# An antibody Fv against the transcriptional regulator MraZ

The target is MraZ from a Nitrospinota bacterium, possibly a single domain of it. All structures and binding outcomes here are computed predictions, with nothing measured.

Target sequence: MLFGSYPASIDEKGRVHIPSVLAKQVGDNETVMVADWGQCIAAFPPASFEEMGKRLHEQSRSKEHRERVHRIVSSFYPSTIKGGKLLIPQDLRAKKKLNKTVNVVGMLEHIEIWSHDDWRKKDSERGVRDIRDDLNELGIL

Starting design: VH: QVQLKQSDAELVKPGASVKISCKASGYKSYLQPAHWVKQKPEQGLDWIGYIFPALDIAKYNEKFKDKVTLTADKSSSTASMHLNSLTSEDSAVYFCKRQLDDDTYWGQGTTLTVSS VL: DILMTQSHKFMSTSVGDRVSITCKASQDVGYRFAWYQQKPGRSPKVLIYSISYRHTGVPDRFTGSGSGTDFTLTISNVQSEDLTDYFCQQSESLPETFGVGTKLELK

Co-folded model of the target and the binder:
């Protein structure tokens, strides 16, 4: 499972340095599926993406479902982690204004990549960051 | 190195069926759609469809849905296009294509000749 | 289906010139638009993707521009190897569709 938040760099070619702890979990030379994820970019390892595919396949039959599946399929870009670096597709880099400094975040089953500015904004909006409150609200504590 | 190698040229008789293959090397091809394109002389390019192996999804241009069946074998990294009930109108060059890392890769093309 | 129209089947030019090839989509294709080059007997080669981004290895004399429905491929300082076929393509909507092509010839 993928954990933690790590400052990282993105080079002029659009490659993000994936922290070694996360890169080991995904695997070097591995293909990941990259998509626009609202305020960030998500990168799904193969196993996580394949599980999503099984769920999609189990539900197909309606015209509306086929259109939804097409939107989903067309939103993912395959990229390779090479030497601990992941290429972020050009369109997504421009859309998210990724420049030099990013935050790479492990989200259990996928990785998120945030611009520095958006990550700082998200972090400042949390105010009190007491995970004990969150776990209690989820009924885990 | 990403490479797409297609099967050799085919000479077949009308009414026959043929399988054209496209083998990917240098990456895990099952995580991306394999697209197929038909090119006849002076008629440009026609998109046939794609198969997305990881999702077990195939989509077809309506123009080809009764002519073509797309399959993929994840273990061999091979996508295949099956053409049935061949006529002279099916004589063309057929290409596979895939995308990775913002680059598009095309196979070398497979020439199909349907002749009496 | 989205119709991709290249108004000129043939265009004449000279080495060293600037030439512009146009393509019109029958409806908005967003940024899912590409230009391809194809030499005789060869596979198509993508030149420009997402309207204006050069594919890896494409010389900077090739530029793409446009938006919505109107797109242009501009070749500055035309070289002899550029005298071949060019196709536009949309991938916003299935089926993906291509222009019929423009052949660039020596004047």
């Amino acid at each position: 499972m993928l954990f933690g938040s790590y400052p990282a760099s993105i080079d002029e070619k659009g490659r993000v340095h994936i922290p070694s702890v996360l890169a080991k979990q995904v695997g070097d030379n591995e293909t990941v599926m990259v998509a626009d994820w609202g305020q960030c970019i998500a990168a799904f390892p193969p196993a996580s993406f394949e599980e999503m595919g099984k769920r999609l396949h189990e539900q197909s039959r309606s015209k509306e479902h086929r259109e939804r599946v097409h939107r989903i399929v067309s939103s993912f870009y395959p990229s390779t982690i090479k030497g601990g670096k992941l290429l972020i597709p050009q369109d997504l880099r421009a859309k998210k204004k990724l420049n030099k400094t990013v935050n790479v975040v492990g989200m259990l089953e996928h990785i998120e990549i945030w611009s520095h500015d958006d990550w700082r904004k998200k972090d400042s909006e949390r105010g009190v960051r007491d995970i004990r409150d969150d776990l209690n609200e989820l009924g885990i504590l | 190195q990403v490479q797409l190698k297609q099967s050799d040229a085919e000479l077949v008789k009308p009414g026959a069926s043929v399988k054209i293959s496209c083998k990917a090397s240098g990456y895990k091809s099952y995580l991306q759609p394999a697209h197929w394109v038909k090119q006849k002389p002076e008629q440009g390019l026609d998109w046939i469809g794609y198969i997305f192996p990881a999702l077990d999804i195939a989509k077809y241009n309506e123009k080809f849905k009764d002519k073509v069946t797309l399959t993929a074998d994840k273990s061999s990294s091979t996508a295949s296009m099956h053409l049935n009930s061949l006529t002279s109108e099916d004589s063309a060059v057929y290409f596979c294509k895939r995308q990775l890392d913002d680059d598009t890769y095309w196979g070398q093309g497979t020439t199909l000749t349907v002749s009496s | 289906d989205i119709l991709m129209t290249q108004s000129h089947k043939f265009m004449s030019t000279s080495v060293g010139d600037r030439v512009s090839i146009t393509c019109k989509a029958s409806q908005d294709v967003g940024y899912r638009f590409a230009w391809y080059q194809q030499k005789p007997g060869r596979s198509p080669k993508v030149l420009i993707y997402s309207i204006s981004y050069r594919h890896t290895g494409v010389p900077d004399r090739f530029t793409g521009s446009g938006s919505g429905t109107d797109f242009t491929l501009t070749i500055s300082n035309v070289q002899s190897e550029d005298l071949t076929d060019y196709f536009c393509q949309q991938s916003e909507s299935l089926p993906e569709t291509f222009g019929v092509g423009t052949k660039l010839e020596l004047k």

Residues are numbered sequentially along each chain, without an antibody numbering scheme.

In the starting design, heavy-chain CDR-H2 rests on the target's helices at F49, G53, H57 and V73. CDR-H3 follows the target strand from P78 to T80 and reaches L87, P89 and Q90. In CDR-H1, K28 forms a salt bridge with target E30, while the light chain touches target H70, S74, Q90 and D91.

## CDR-H3 and the surrounding loops

If the binder is edited by heavy-chain Q99V + light-chain R32Y + Y53R, it is predicted to bind much less strongly. Q99 only grazes target P78, whereas R32 hydrogen-bonds to the backbone of target S74 and Y53 lies against target Q90. The variant has no reliable pose, so the cause cannot be traced.

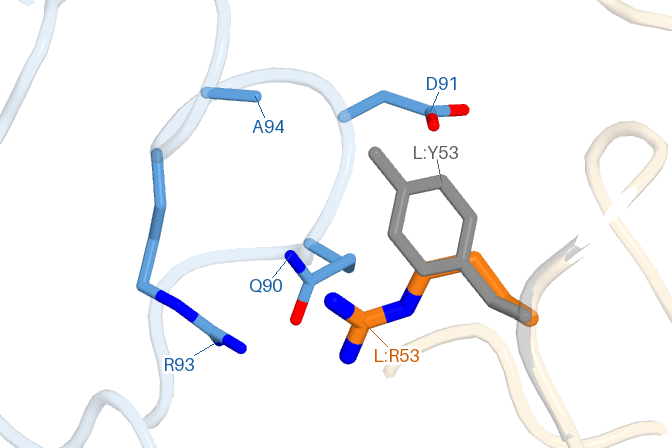
Light-chain Y53R, overlaid on the earlier pose near target Q90, D91 and R93, with the old side chain gray, the new one orange and target residues blue. These views use one predicted model apiece and draw its polar contacts as dashes; a bond that most other predictions lack is treated as absent in the text.

If heavy-chain Q32F + D56H + D101T goes ahead, the running best is expected to remain the better binder. Positions 32 and 56 still touch target P78 and H57, respectively. T101 reaches target P89 but lacks the aspartate's hydrogen bonds to target T80, a plausible cost.

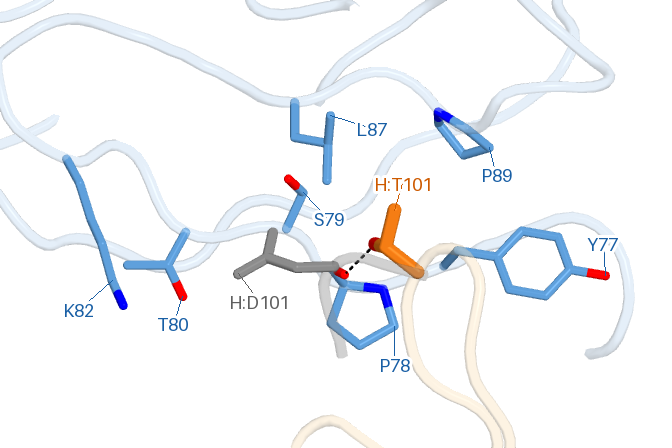
Heavy-chain D101T beside target P78, T80, L87 and P89.

In the event of heavy-chain D56E + D101L + light-chain Y49L, predicted affinity falls sharply. L101 gains packing around target L87 to P89, but its side chain cannot hydrogen-bond to T80. E56 scarcely reaches target H57, the shorter L49 lets go of target Q90, and the pose shifts.

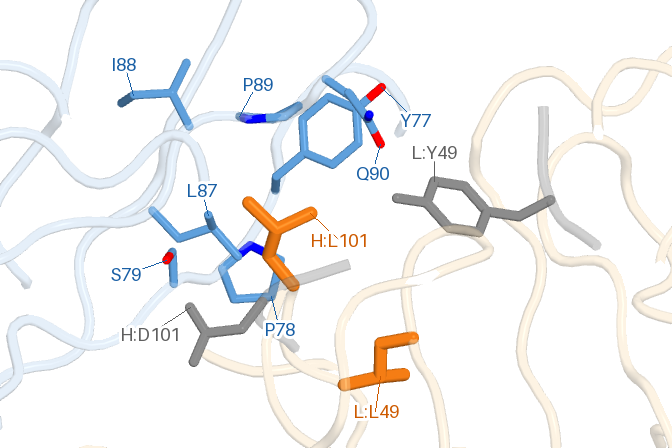
Heavy-chain D101L and light-chain Y49L near target S79, L87, P89 and Q90.

## CDR-H2, the target helices and the adjoining strand

By the model's reckoning, the heavy-chain L55W variant is a stronger binder than the running best. Leucine touches target F49 and G53; tryptophan also reaches M52, L56, V69, I72 and V73, and hydrogen-bonds to the F49 backbone. Its broad ring and NH donor seem well suited to this hydrophobic pocket between helices. Nearby, heavy-chain Y50 gains a hydrogen bond to target H70. L55W is carried forward.

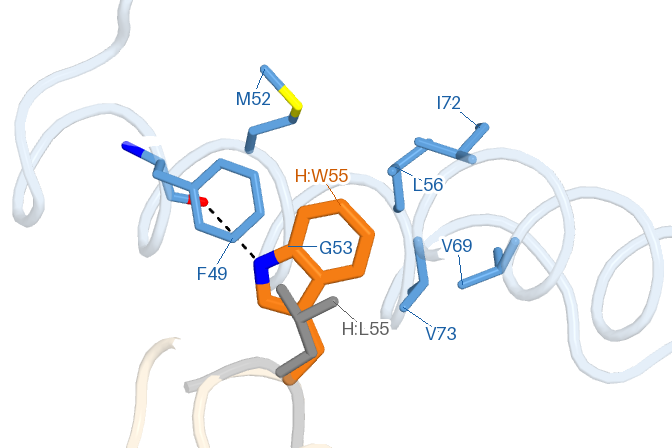
Heavy-chain L55W among target F49, M52, G53, L56, V69, I72 and V73.

Edited by heavy-chain W55Q, the binder is predicted to hold the target far less strongly. No dependable pose emerges. Glutamine can donate a hydrogen bond, but presumably offers too little nonpolar surface for the pocket.

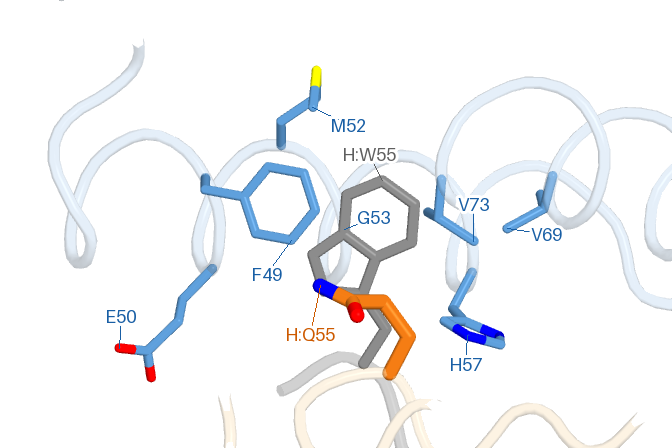
Heavy-chain W55Q near target F49, M52, G53 and V73.

With heavy-chain K28Q + Y50F + D101S, the running best is expected to stay far ahead. The salt bridge from position 28 to target E30 becomes a neutral hydrogen bond, F50 lacks the hydroxyl that bonds to target H70, and S101 loses target T80. A new salt bridge from heavy-chain D102 to target R93 apparently does not compensate.

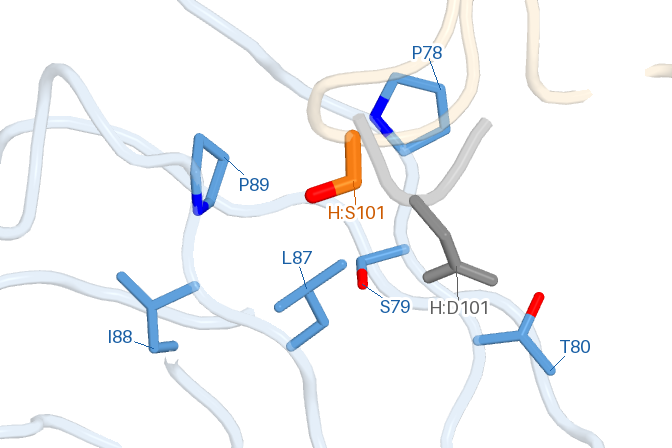
Heavy-chain D101S beside target P78, S79, T80 and L87.

In the event of heavy-chain Y50F + D101T, computed affinity again drops steeply. F50 still packs against target V73 and T101 still bonds to the target's P78 backbone, but the hydrogen bonds to H70 and T80 disappear. With K28 intact, this points to one or both of those polar contacts.

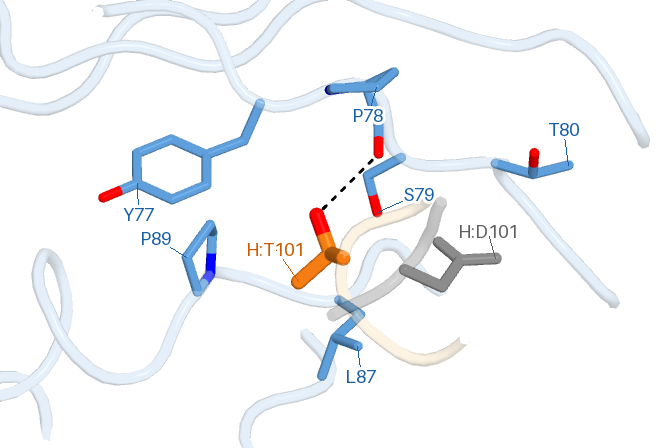
Heavy-chain D101T near target P78, T80, L87 and P89.

The model rates the heavy-chain F52Y variant a much weaker binder than the running best. Both rings pack against target F49 and V73, so the contacts do not explain the loss. The added hydroxyl may be crowded or lack a partner in this nonpolar spot.

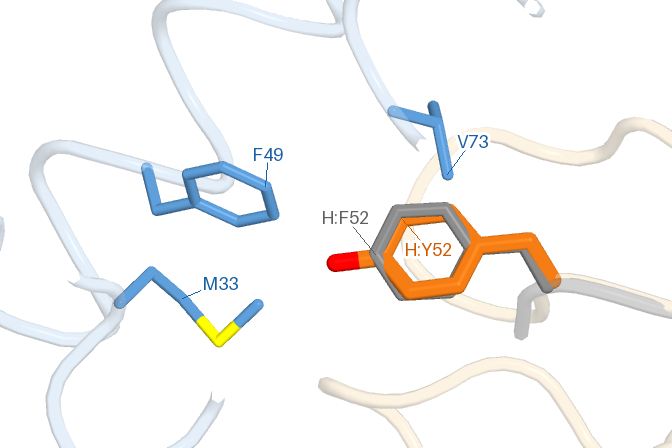
Heavy-chain F52Y beside target M33, F49 and V73.

If the binder is edited by heavy-chain W55H, it is predicted to bind far less strongly. No trustworthy pose is found. Histidine retains a ring NH, but is probably too small and polar to replace tryptophan's packing.

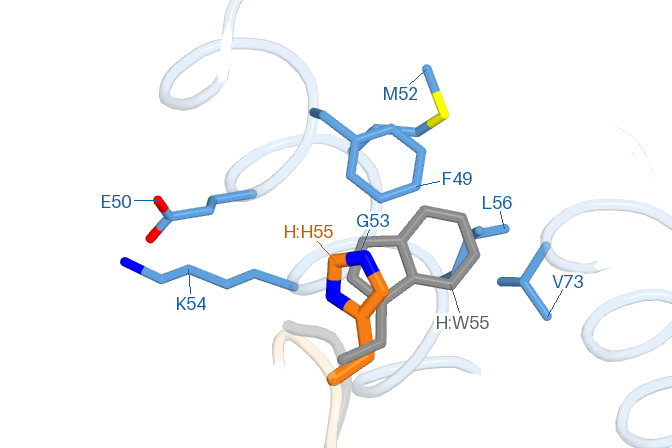
Heavy-chain W55H near target F49, M52, G53 and L56.

If heavy-chain W55F goes ahead, the running best is modelled as much the better binder. Phenylalanine touches target F49, E50 and G53, but loses the hydrogen bond to F49 and the reach to M52, L56, V69, I72 and V73. An aromatic ring alone seems insufficient here.

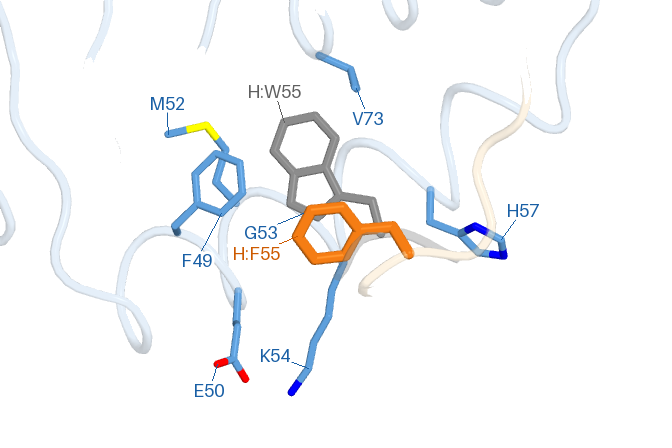
Heavy-chain W55F beside target F49, E50, G53 and H57.

## The P78 strand and the edges of the site

In the event of heavy-chain L100F + light-chain Y53V, affinity is expected to decrease. F100 trades leucine's packing on target P78 and S79 for T80, and neighboring D101 loses a hydrogen bond to T80, suggesting that the ring disturbs the loop's fit. V53 still touches target Q90 but no longer hydrogen-bonds to it.

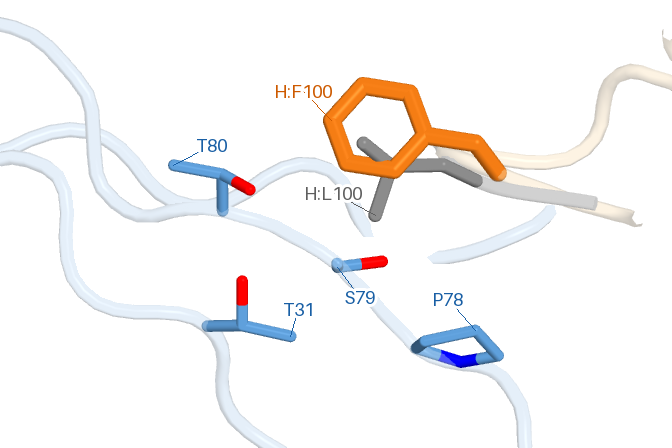
Heavy-chain L100F near target P78, S79 and T80.

By the model's reckoning, heavy-chain Q32T + I57L binds more strongly than the running best. T32 keeps the contact with target P78, while L57 adds target V69 to isoleucine's contact with H70. Leucine's branching may suit this helix better, though neither edit is tested alone. Both are carried forward.

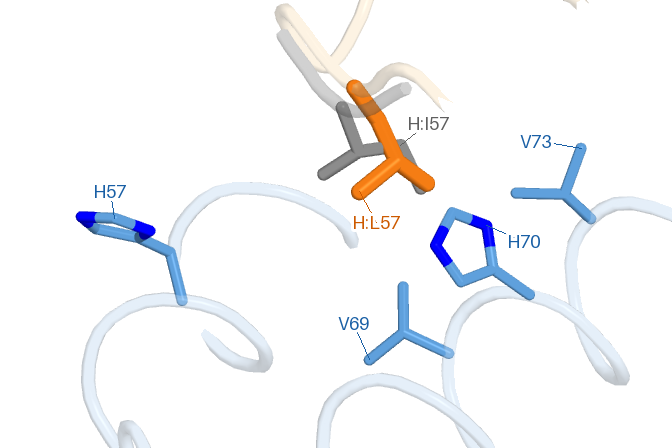
Heavy-chain I57L beside target V69, H70 and V73.

Edited by heavy-chain L31M + D102G + light-chain R32N, the binder is predicted to bind much less strongly. M31 exchanges target T31 for M33 and F49. G102 gives up target L87, P89 and Q90, and N32 loses arginine's hydrogen bonds to target S74 and Y77. Heavy-chain L57 also loses its packing, and K59 its salt bridge to target E67, so the damage appears widespread.

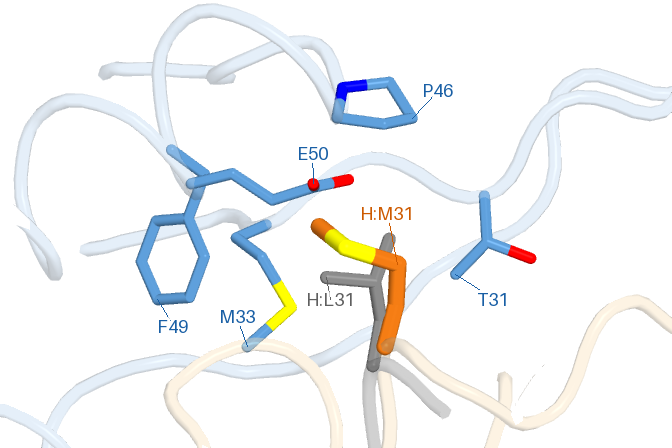
Heavy-chain L31M near target T31, M33, P46 and F49.

If heavy-chain F52L + Q99F + light-chain R32K goes ahead, the running best is expected to be outperformed. L52 preserves the nonpolar contacts with target F49 and V73. F99 packs against target Y77 and P78, where glutamine hardly makes contact. That may outweigh the hydrogen bonds to target S74 and Y77 that K32 loses, though no edit is isolated. All three are carried forward.

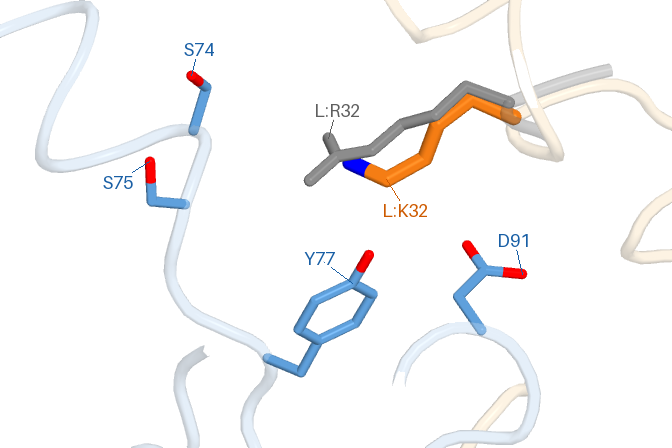
Light-chain R32K near target S74, Y77 and D91.

In the event of heavy-chain L31I + D101H, predicted affinity decreases. I31 adds packing on target M33 and F49, and H101 keeps the aspartate's bonds to target P78 and T80. Heavy-chain D102 slips off target L87, but otherwise the contacts leave the decline unexplained.

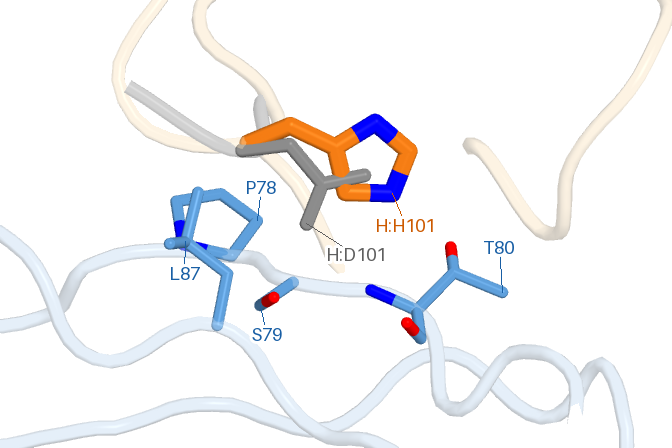
Heavy-chain D101H beside target P78, S79, T80 and L87.

## The whole interface

The best design carries heavy-chain Q32T + F52L + L55W + I57L + Q99F and light-chain R32K. It has a confidently modelled interface and is predicted to bind far better than the start.

Final design: VH: QVQLKQSDAELVKPGASVKISCKASGYKSYLTPAHWVKQKPEQGLDWIGYILPAWDLAKYNEKFKDKVTLTADKSSSTASMHLNSLTSEDSAVYFCKRFLDDDTYWGQGTTLTVSS VL: DILMTQSHKFMSTSVGDRVSITCKASQDVGYKFAWYQQKPGRSPKVLIYSISYRHTGVPDRFTGSGSGTDFTLTISNVQSEDLTDYFCQQSESLPETFGVGTKLELK

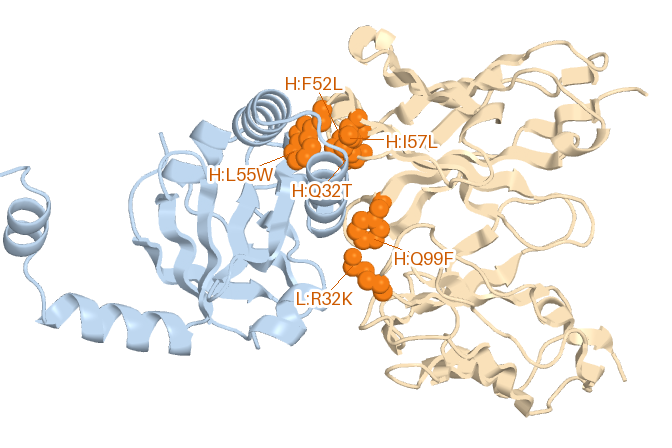
The final complex, with the target pale blue, the binder pale orange and side chains that differ from the start as orange spheres.

The predictions most clearly favor tryptophan at heavy-chain 55, filling the pocket between the target's F49 and V73 helices. Leucine does less well there, and glutamine, histidine and phenylalanine fare poorly. Beside it, heavy-chain 52 suits leucine or phenylalanine, with tyrosine best avoided.

Evidence from combined edits favors heavy-chain L57 against target V69 and H70, and heavy-chain T32, F99 and L100 around target P78. It also favors keeping the polar links: heavy-chain Y50 to target H70, heavy-chain D101 to the P78–T80 strand, and heavy-chain D102 and light-chain Y53 to target Q90. Every design that replaces D101 is predicted to be weaker, although each has other edits too. On this target, the predictions favor adding hydrophobic packing without giving up those links.